Student: How does a binder grip a surface where greasy side chains lie among lysines and carboxylates that are comfortable in water? That is the problem at this site on a pyridoxamine 5'-phosphate oxidase family protein from Eubacteriales.

The target is: MLNESVVKLLKEGMWDLATCADGEPNVVPVAFKDVTEDGKLVVGDVFLETTLNNIKANDGKIAISVYDAQNLEGYQIKGTAQYVTEGEIVDTFKAMVEEMFNGAATAKGALIITPEKVIVTTPGADNKKEI

The starting nanobody is: EVQLVESGGGLVQAGGSLRLSCAASGFTFSVYVFGWYRQAPGKQRVVVASISLFGAATYANSVKGRFTISRDNAKNTVYLQMNSLKPEDTAVYYCARSSVMGPTIPDSWGQGTQVTVSS

Predicted structure:
Amino acid sequence: MLNESVVKLLKEGMWDLATCADGEPNVVPVAFKDVTEDGKLVVGDVFLETTLNNIKANDGKIAISVYDAQNLEGYQIKGTAQYVTEGEIVDTFKAMVEEMFNGAATAKGALIITPEKVIVTTPGADNKKEI
Amino acid sequence: EVQLVESGGGLVQAGGSLRLSCAASGFTFSVYVFGWYRQAPGKQRVVVASISLFGAATYANSVKGRFTISRDNAKNTVYLQMNSLKPEDTAVYYCARSSVMGPTIPDSWGQGTQVTVSS
């Protein structure tokens, strides 16, 4: 379960989404994202290709980095992603992306991420602690 | 036209409760973050509570355990249930929407509703 500080930063910050397959890392920023009431992380798929291929090839493993440079607060979230192409989360991301791009783009699906490990990346005494 | 209209404010005795409502129109409600903000006389407007598209809520420390933000996408309405009210909760309360992309920065505001808590 994500604590309040982590949820706040996830809601307010940009996420860098890391995946890996065949020993090759991949990291992309994701802007179409949210945290659900039950603590899942969700990402709208507009332009994901390598990320999705890596998720398929590596048992859904992902990491997310989120960081607030003003307050020097940061977390790494590790978890497992599932890709879905229908449902309310997907419909909401389609509506959001279409509004953002005036209908020129939409979401193809969504990642639903179950957090498994949260690591403090904030500089200082708590750095690298699992919470 | 984007509209956010607050209601439910008023005068209440300390220890009492109020429920604020924010009726939204003129935009796709379900794709925005909403928040309740308040401004006491002579003070800056500050966030009280925020709710994401899919229901994750965060609260200012001063209201945790007493206030609850919720949203009803079918009614295009955001709520703030305020319990155990204190005189220091006296303020004009504003509803705001924000994009989910990037920092939570309001791009539209309601006119506000006055909440006055008497001792």

Tutor: It has to cover nonpolar surface while giving partners to any polar groups it buries. Every complex here is a model, and every outcome is a prediction, not a measurement. Numbering is sequential along each chain, with no antibody scheme.

Student: What happens on changing the binder's phenylalanine 54 to asparagine?

Tutor: Phe54, in CDR2, nestles against target Asp34, Thr36, Val42, Ile89, Thr92 and Phe93, while its backbone hydrogen-bonds to Asp34 and Glu37. Predicted affinity decreases sharply. The mutant has no reliable pose, probably because a small amide cannot fill this largely nonpolar pocket.

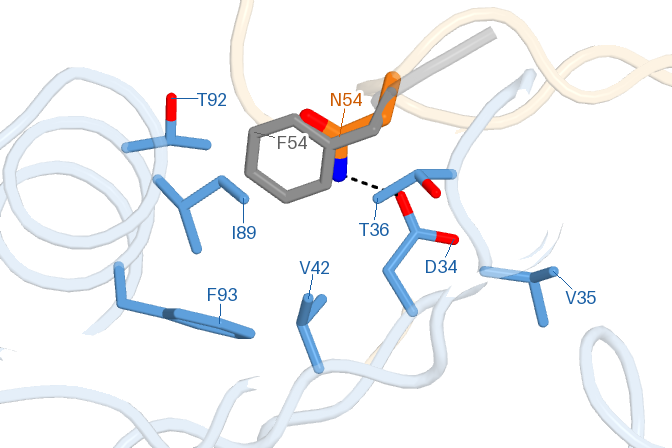
Phenylalanine 54 (gray) to asparagine (orange), with target residues including Val42, Ile89 and Phe93 in blue. In every panel, a dashed line is a polar contact in that particular model; the text goes by what most predictions agree on, which may be fewer bonds.

Student: And threonine 58 to valine?

Tutor: This CDR2 threonine rests on target Lys8 and hydrogen-bonds to Lys11. The change is predicted to impair binding. Valine touches target Val7, Lys8 and Lys11 but makes no hydrogen bond, suggesting that the hydroxyl is worth more than extra packing.

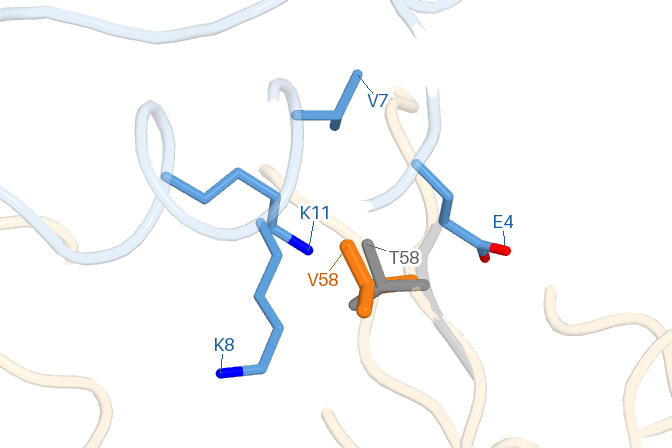
Threonine 58 to valine, beside target Val7, Lys8 and Lys11.

Student: What about glycine 55 to asparagine?

Tutor: Gly55, in CDR2, only grazes target Glu37. Predicted affinity is essentially unchanged, so the start remains the incumbent. Asparagine lies against that glutamate and binder Thr58 gains packing, but binder Tyr32 loses its packing on target Glu99, perhaps an even trade.

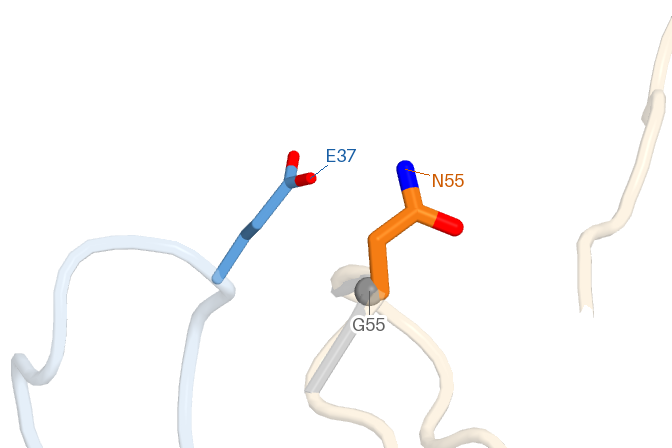
Glycine 55 to asparagine, beside target Glu37.

Student: How does isoleucine 51 to asparagine fare?

Tutor: Ile51, also in CDR2, hardly reaches target Lys11. The change is predicted to destabilize the complex. Asparagine makes no lasting target contact, and despite gains elsewhere, binder Ser50 and Ser52 lose hydrogen bonds to target Lys11 and Val35, respectively. Isoleucine may brace the loop for its neighbors.

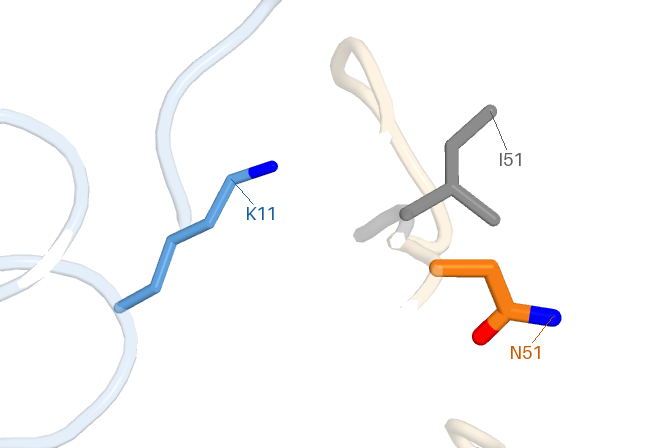
Isoleucine 51 to asparagine, near target Lys11.

Student: Suppose we pair tyrosine 32 to glutamine with phenylalanine 54 to tryptophan?

Tutor: Tyr32, in CDR1, touches and hydrogen-bonds to target Glu99, while Phe54 occupies the pocket. The pair is predicted to impair binding severely, and no dependable pose emerges. Tryptophan may be too bulky, though the two effects cannot be separated.

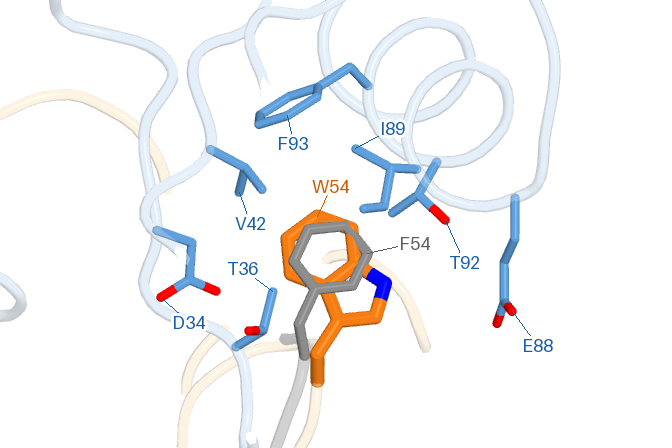
Phenylalanine 54 to tryptophan, with target Val42, Ile89, Thr92 and Phe93.

Student: And phenylalanine 54 to tyrosine alone?

Tutor: The original ring reaches target Val42, Ile89 and Phe93. Predicted affinity decreases greatly. Tyrosine keeps most contacts and hydrogen-bonds to the backbone of target Ile89, but loses Phe93. The pocket seems to accommodate a hydroxyl poorly, even with a partner available.

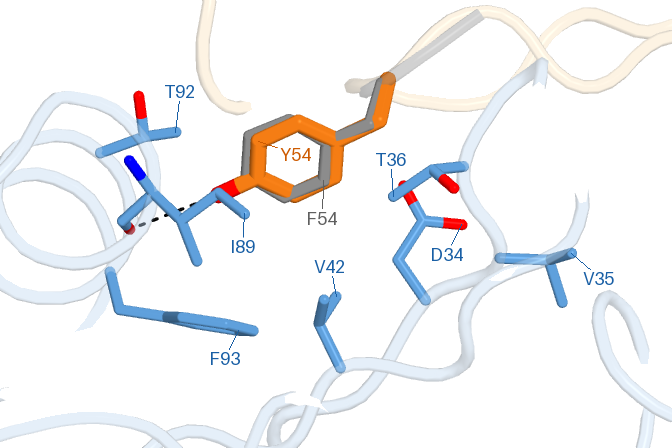
Phenylalanine 54 to tyrosine, with target Val42, Ile89 and Phe93.

Student: What of threonine 58 to glutamate with serine 99 to valine?

Tutor: Thr58 contacts target Lys8 and Lys11, and Ser99, in CDR3, just brushes target Met100. Together the changes are predicted to destabilize the complex. Glutamate lies along both lysines without a salt bridge or the old hydrogen bond, and valine finds no steady contact. Losing that bond may again matter, but either change could be responsible.

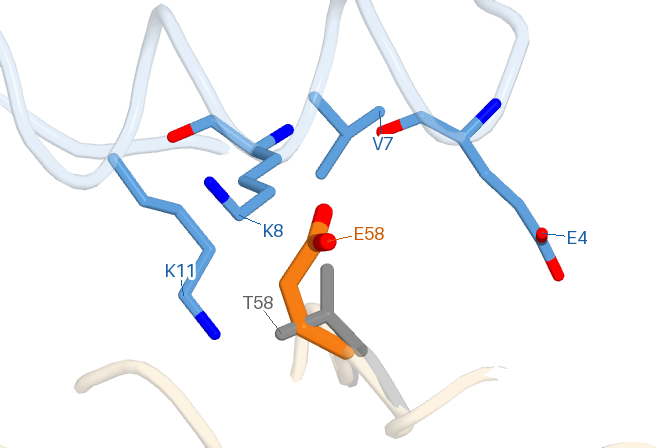
Threonine 58 to glutamate, beside target Lys8 and Lys11.

Student: What does phenylalanine 54 to proline do?

Tutor: Phe54 uses both its ring and its backbone, the latter bonding to target Asp34 and Glu37. Predicted affinity decreases steeply, with no trustworthy pose. Proline lacks the aromatic ring and the backbone NH, and it may also distort the loop.

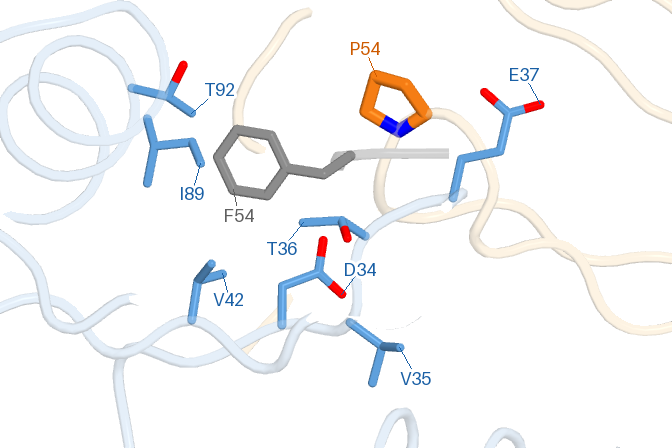
Phenylalanine 54 to proline, laid onto the incumbent's pose, with target Asp34, Glu37 and Ile89.

Student: And phenylalanine 54 to isoleucine with glycine 55 to serine?

Tutor: The phenylalanine sits in the pocket, and the glycine skims target Glu37. These changes are predicted to destabilize the complex greatly, leaving its pose uncertain. A branched side chain may be a poor substitute for a flat ring, although serine could contribute.

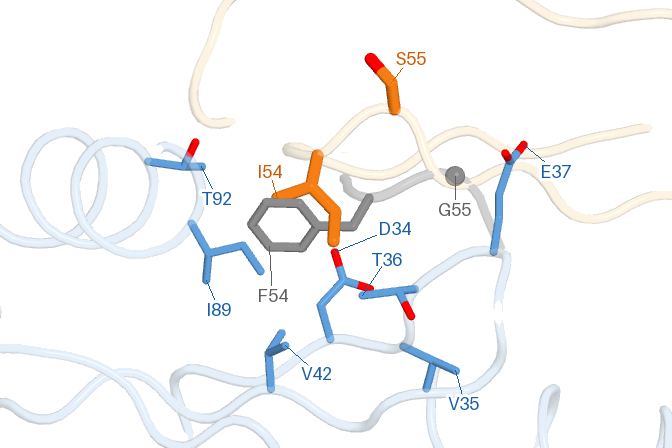
Phenylalanine 54 to isoleucine and glycine 55 to serine, with target Glu37, Val42 and Ile89.

Student: How about isoleucine 51 to tyrosine with threonine 104 to histidine?

Tutor: Ile51 has only glancing contact with target Lys11, as CDR3's Thr104 does with target Glu12. The combination is predicted to impair binding. Histidine touches target Lys11 and hydrogen-bonds to its backbone, tyrosine remains marginal, and other contacts appear. Those gains do not explain the result.

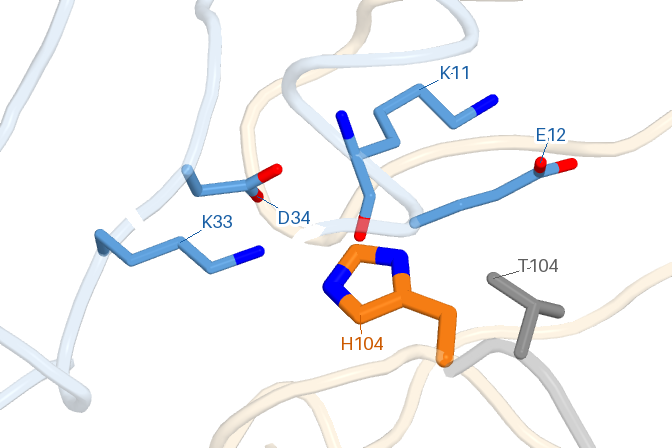
Threonine 104 to histidine, near target Lys11 and Glu12.

Student: What about valine 100 to alanine?

Tutor: Val100, in CDR3, leans on target Met96. Predicted affinity increases, and this mutant becomes the incumbent. Alanine keeps that contact, binder Met101 joins it, and binder Thr104 settles against target Glu12, although binder Tyr32 loses packing on target Glu99. CDR3 may seat itself better.

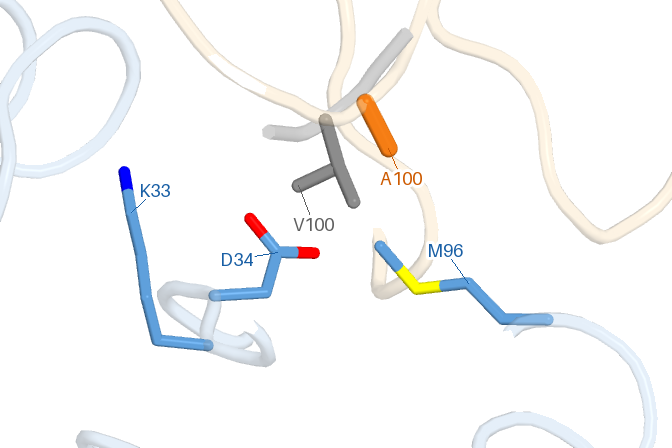
Valine 100 to alanine, with target Lys33, Asp34 and Met96.

Student: And valine 31 to isoleucine on that background?

Tutor: Val31, in CDR1, lies against Ala95 and Met96 on a target helix. The change is predicted to stabilize the complex and is carried forward with Ala100. Isoleucine retains those contacts and reaches target Glu99, so its extra carbon plausibly covers more of the helix.

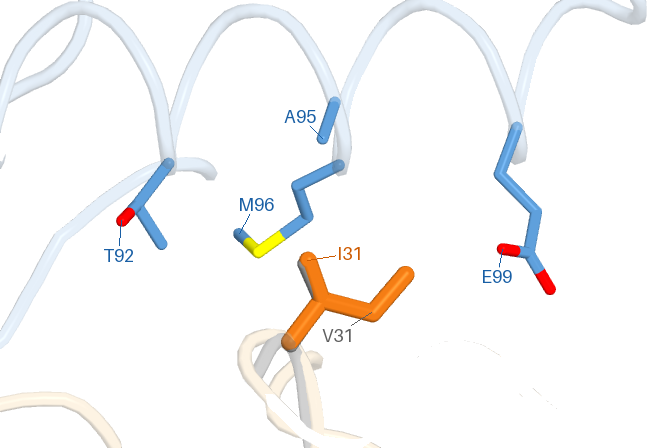
Valine 31 to isoleucine, beside target Ala95, Met96 and Glu99.

Student: What comes of isoleucine 31 to histidine with isoleucine 51 to aspartate?

Tutor: Ile31 covers target Ala95, Met96 and Glu99, whereas Ile51 scarcely meets target Lys11. Predicted affinity decreases sharply. Histidine keeps the packing and hydrogen-bonds to target Glu99, while aspartate has no steady target contact. CDR2 gains some bonds but loses Ser50's to target Lys11, Ser52's to target Val35, and Ala56's packing. That echoes the Asn51 mutant and casts suspicion on aspartate without isolating it.

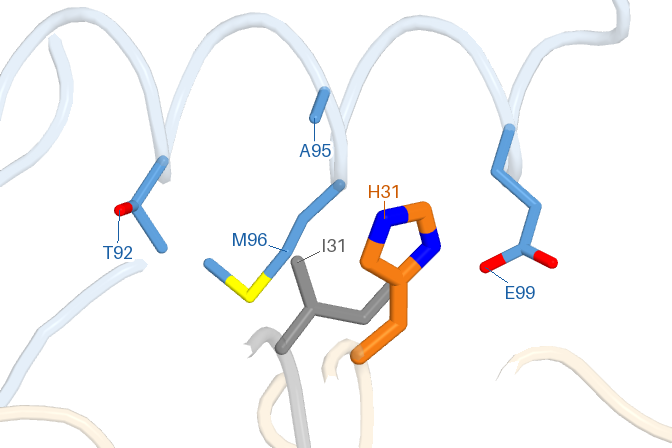
Isoleucine 31 to histidine, beside target Ala95, Met96 and Glu99.

Student: And alanine 100 to isoleucine?

Tutor: Ala100 touches target Met96. Predicted affinity stays about level, and the incumbent keeps alanine. Isoleucine touches the same methionine, so small size alone cannot explain alanine's advantage over valine.

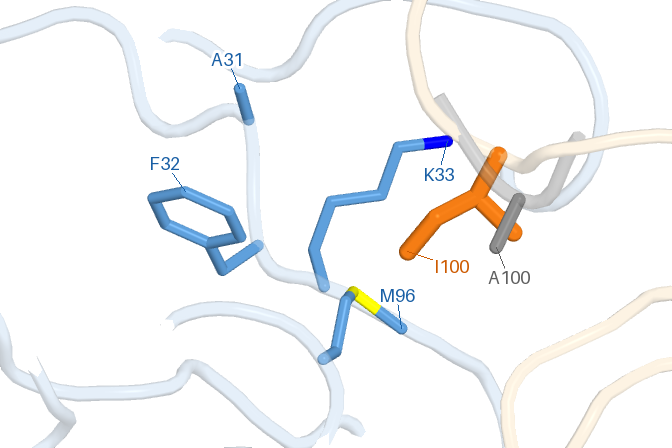
Alanine 100 to isoleucine, with target Ala31, Phe32 and Met96.

Student: How does serine 52 to tyrosine fare?

Tutor: Ser52, in CDR2, touches target Lys11 and hydrogen-bonds to Asp34 and the Val35 backbone on a target strand. The change is predicted to impair binding. Tyrosine keeps only the lysine contact, and binder Ser50, Phe54 and Ala56 lose backbone hydrogen bonds. The ring probably crowds a close polar fit.

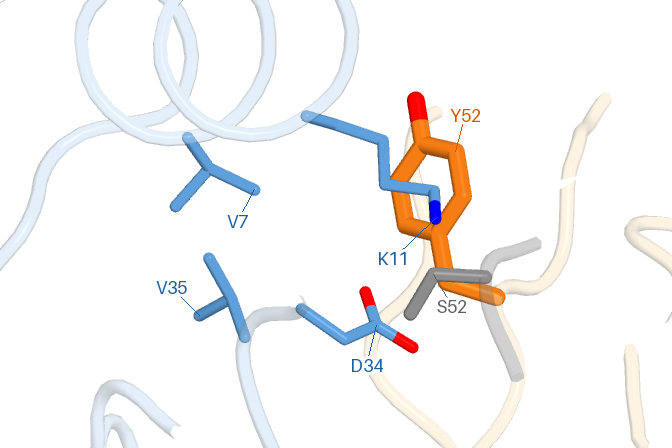
Serine 52 to tyrosine, with target Lys11, Asp34 and Val35.

Student: What about serine 30 to lysine with methionine 101 to leucine?

Tutor: Ser30, in CDR1, grazes target Thr92, and Met101, in CDR3, rests on target Ala31, Phe32 and Met100. The pair is predicted to improve binding, and both are kept. Lysine forms a salt bridge with target Glu88, and leucine holds the same nonpolar patch. Binder Thr104 trades packing for hydrogen bonds with target Glu12, while binder Ala100 loses target Met96. The salt bridge may help, but neither change is tested alone.

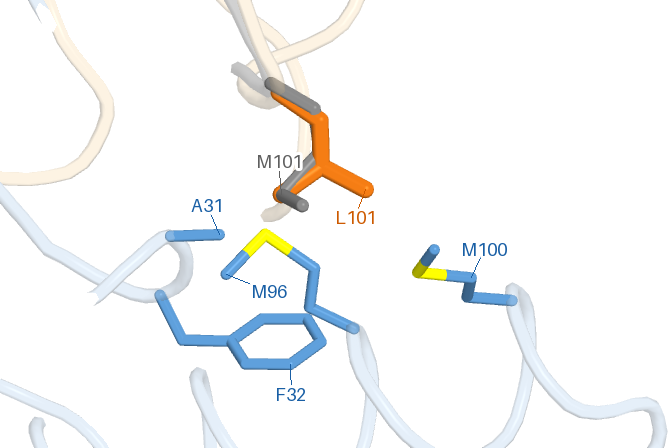
Methionine 101 to leucine, with target Ala31, Phe32 and Met100.

Student: Which design ranks highest overall?

Tutor: The one carrying Lys30, Ile31, Ala100 and Leu101, whose predicted affinity is far above the start's.

Its sequence is: EVQLVESGGGLVQAGGSLRLSCAASGFTFKIYVFGWYRQAPGKQRVVVASISLFGAATYANSVKGRFTISRDNAKNTVYLQMNSLKPEDTAVYYCARSSALGPTIPDSWGQGTQVTVSS

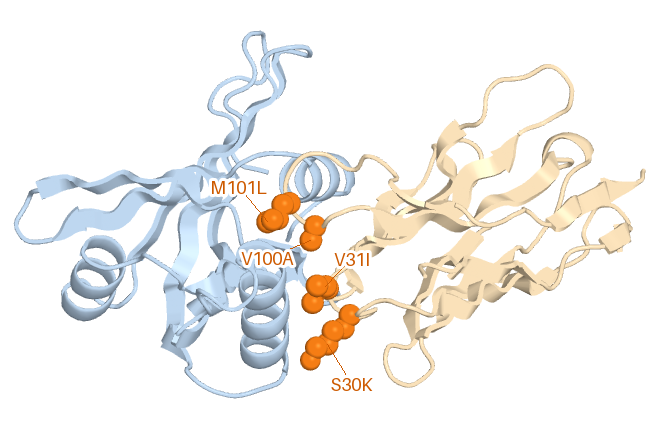
The final complex, with the target pale blue, the binder pale orange and side chains differing from the start as orange spheres.

Student: So what does this target want from a binder?

Tutor: Above all, the predictions favor phenylalanine at binder position 54, in the pocket lined by target Val42, Ile89 and Phe93. Around it they favor small hydroxyl side chains, Ser52 for the target strand and Thr58 for target Lys11, with Ile51 probably supporting the loop.

Along the target's helix, isoleucine suits binder position 31. Alanine and isoleucine do about equally well at position 100. Lys30, facing target Glu88, and nonpolar Leu101 are favored as a pair.

The predictions argue against replacing Phe54 even with tyrosine, putting bulk at 52, making 51 polar or removing the hydroxyl at 58. Added contacts seem to be poor compensation when the hydrogen bonds of CDR2 are disturbed.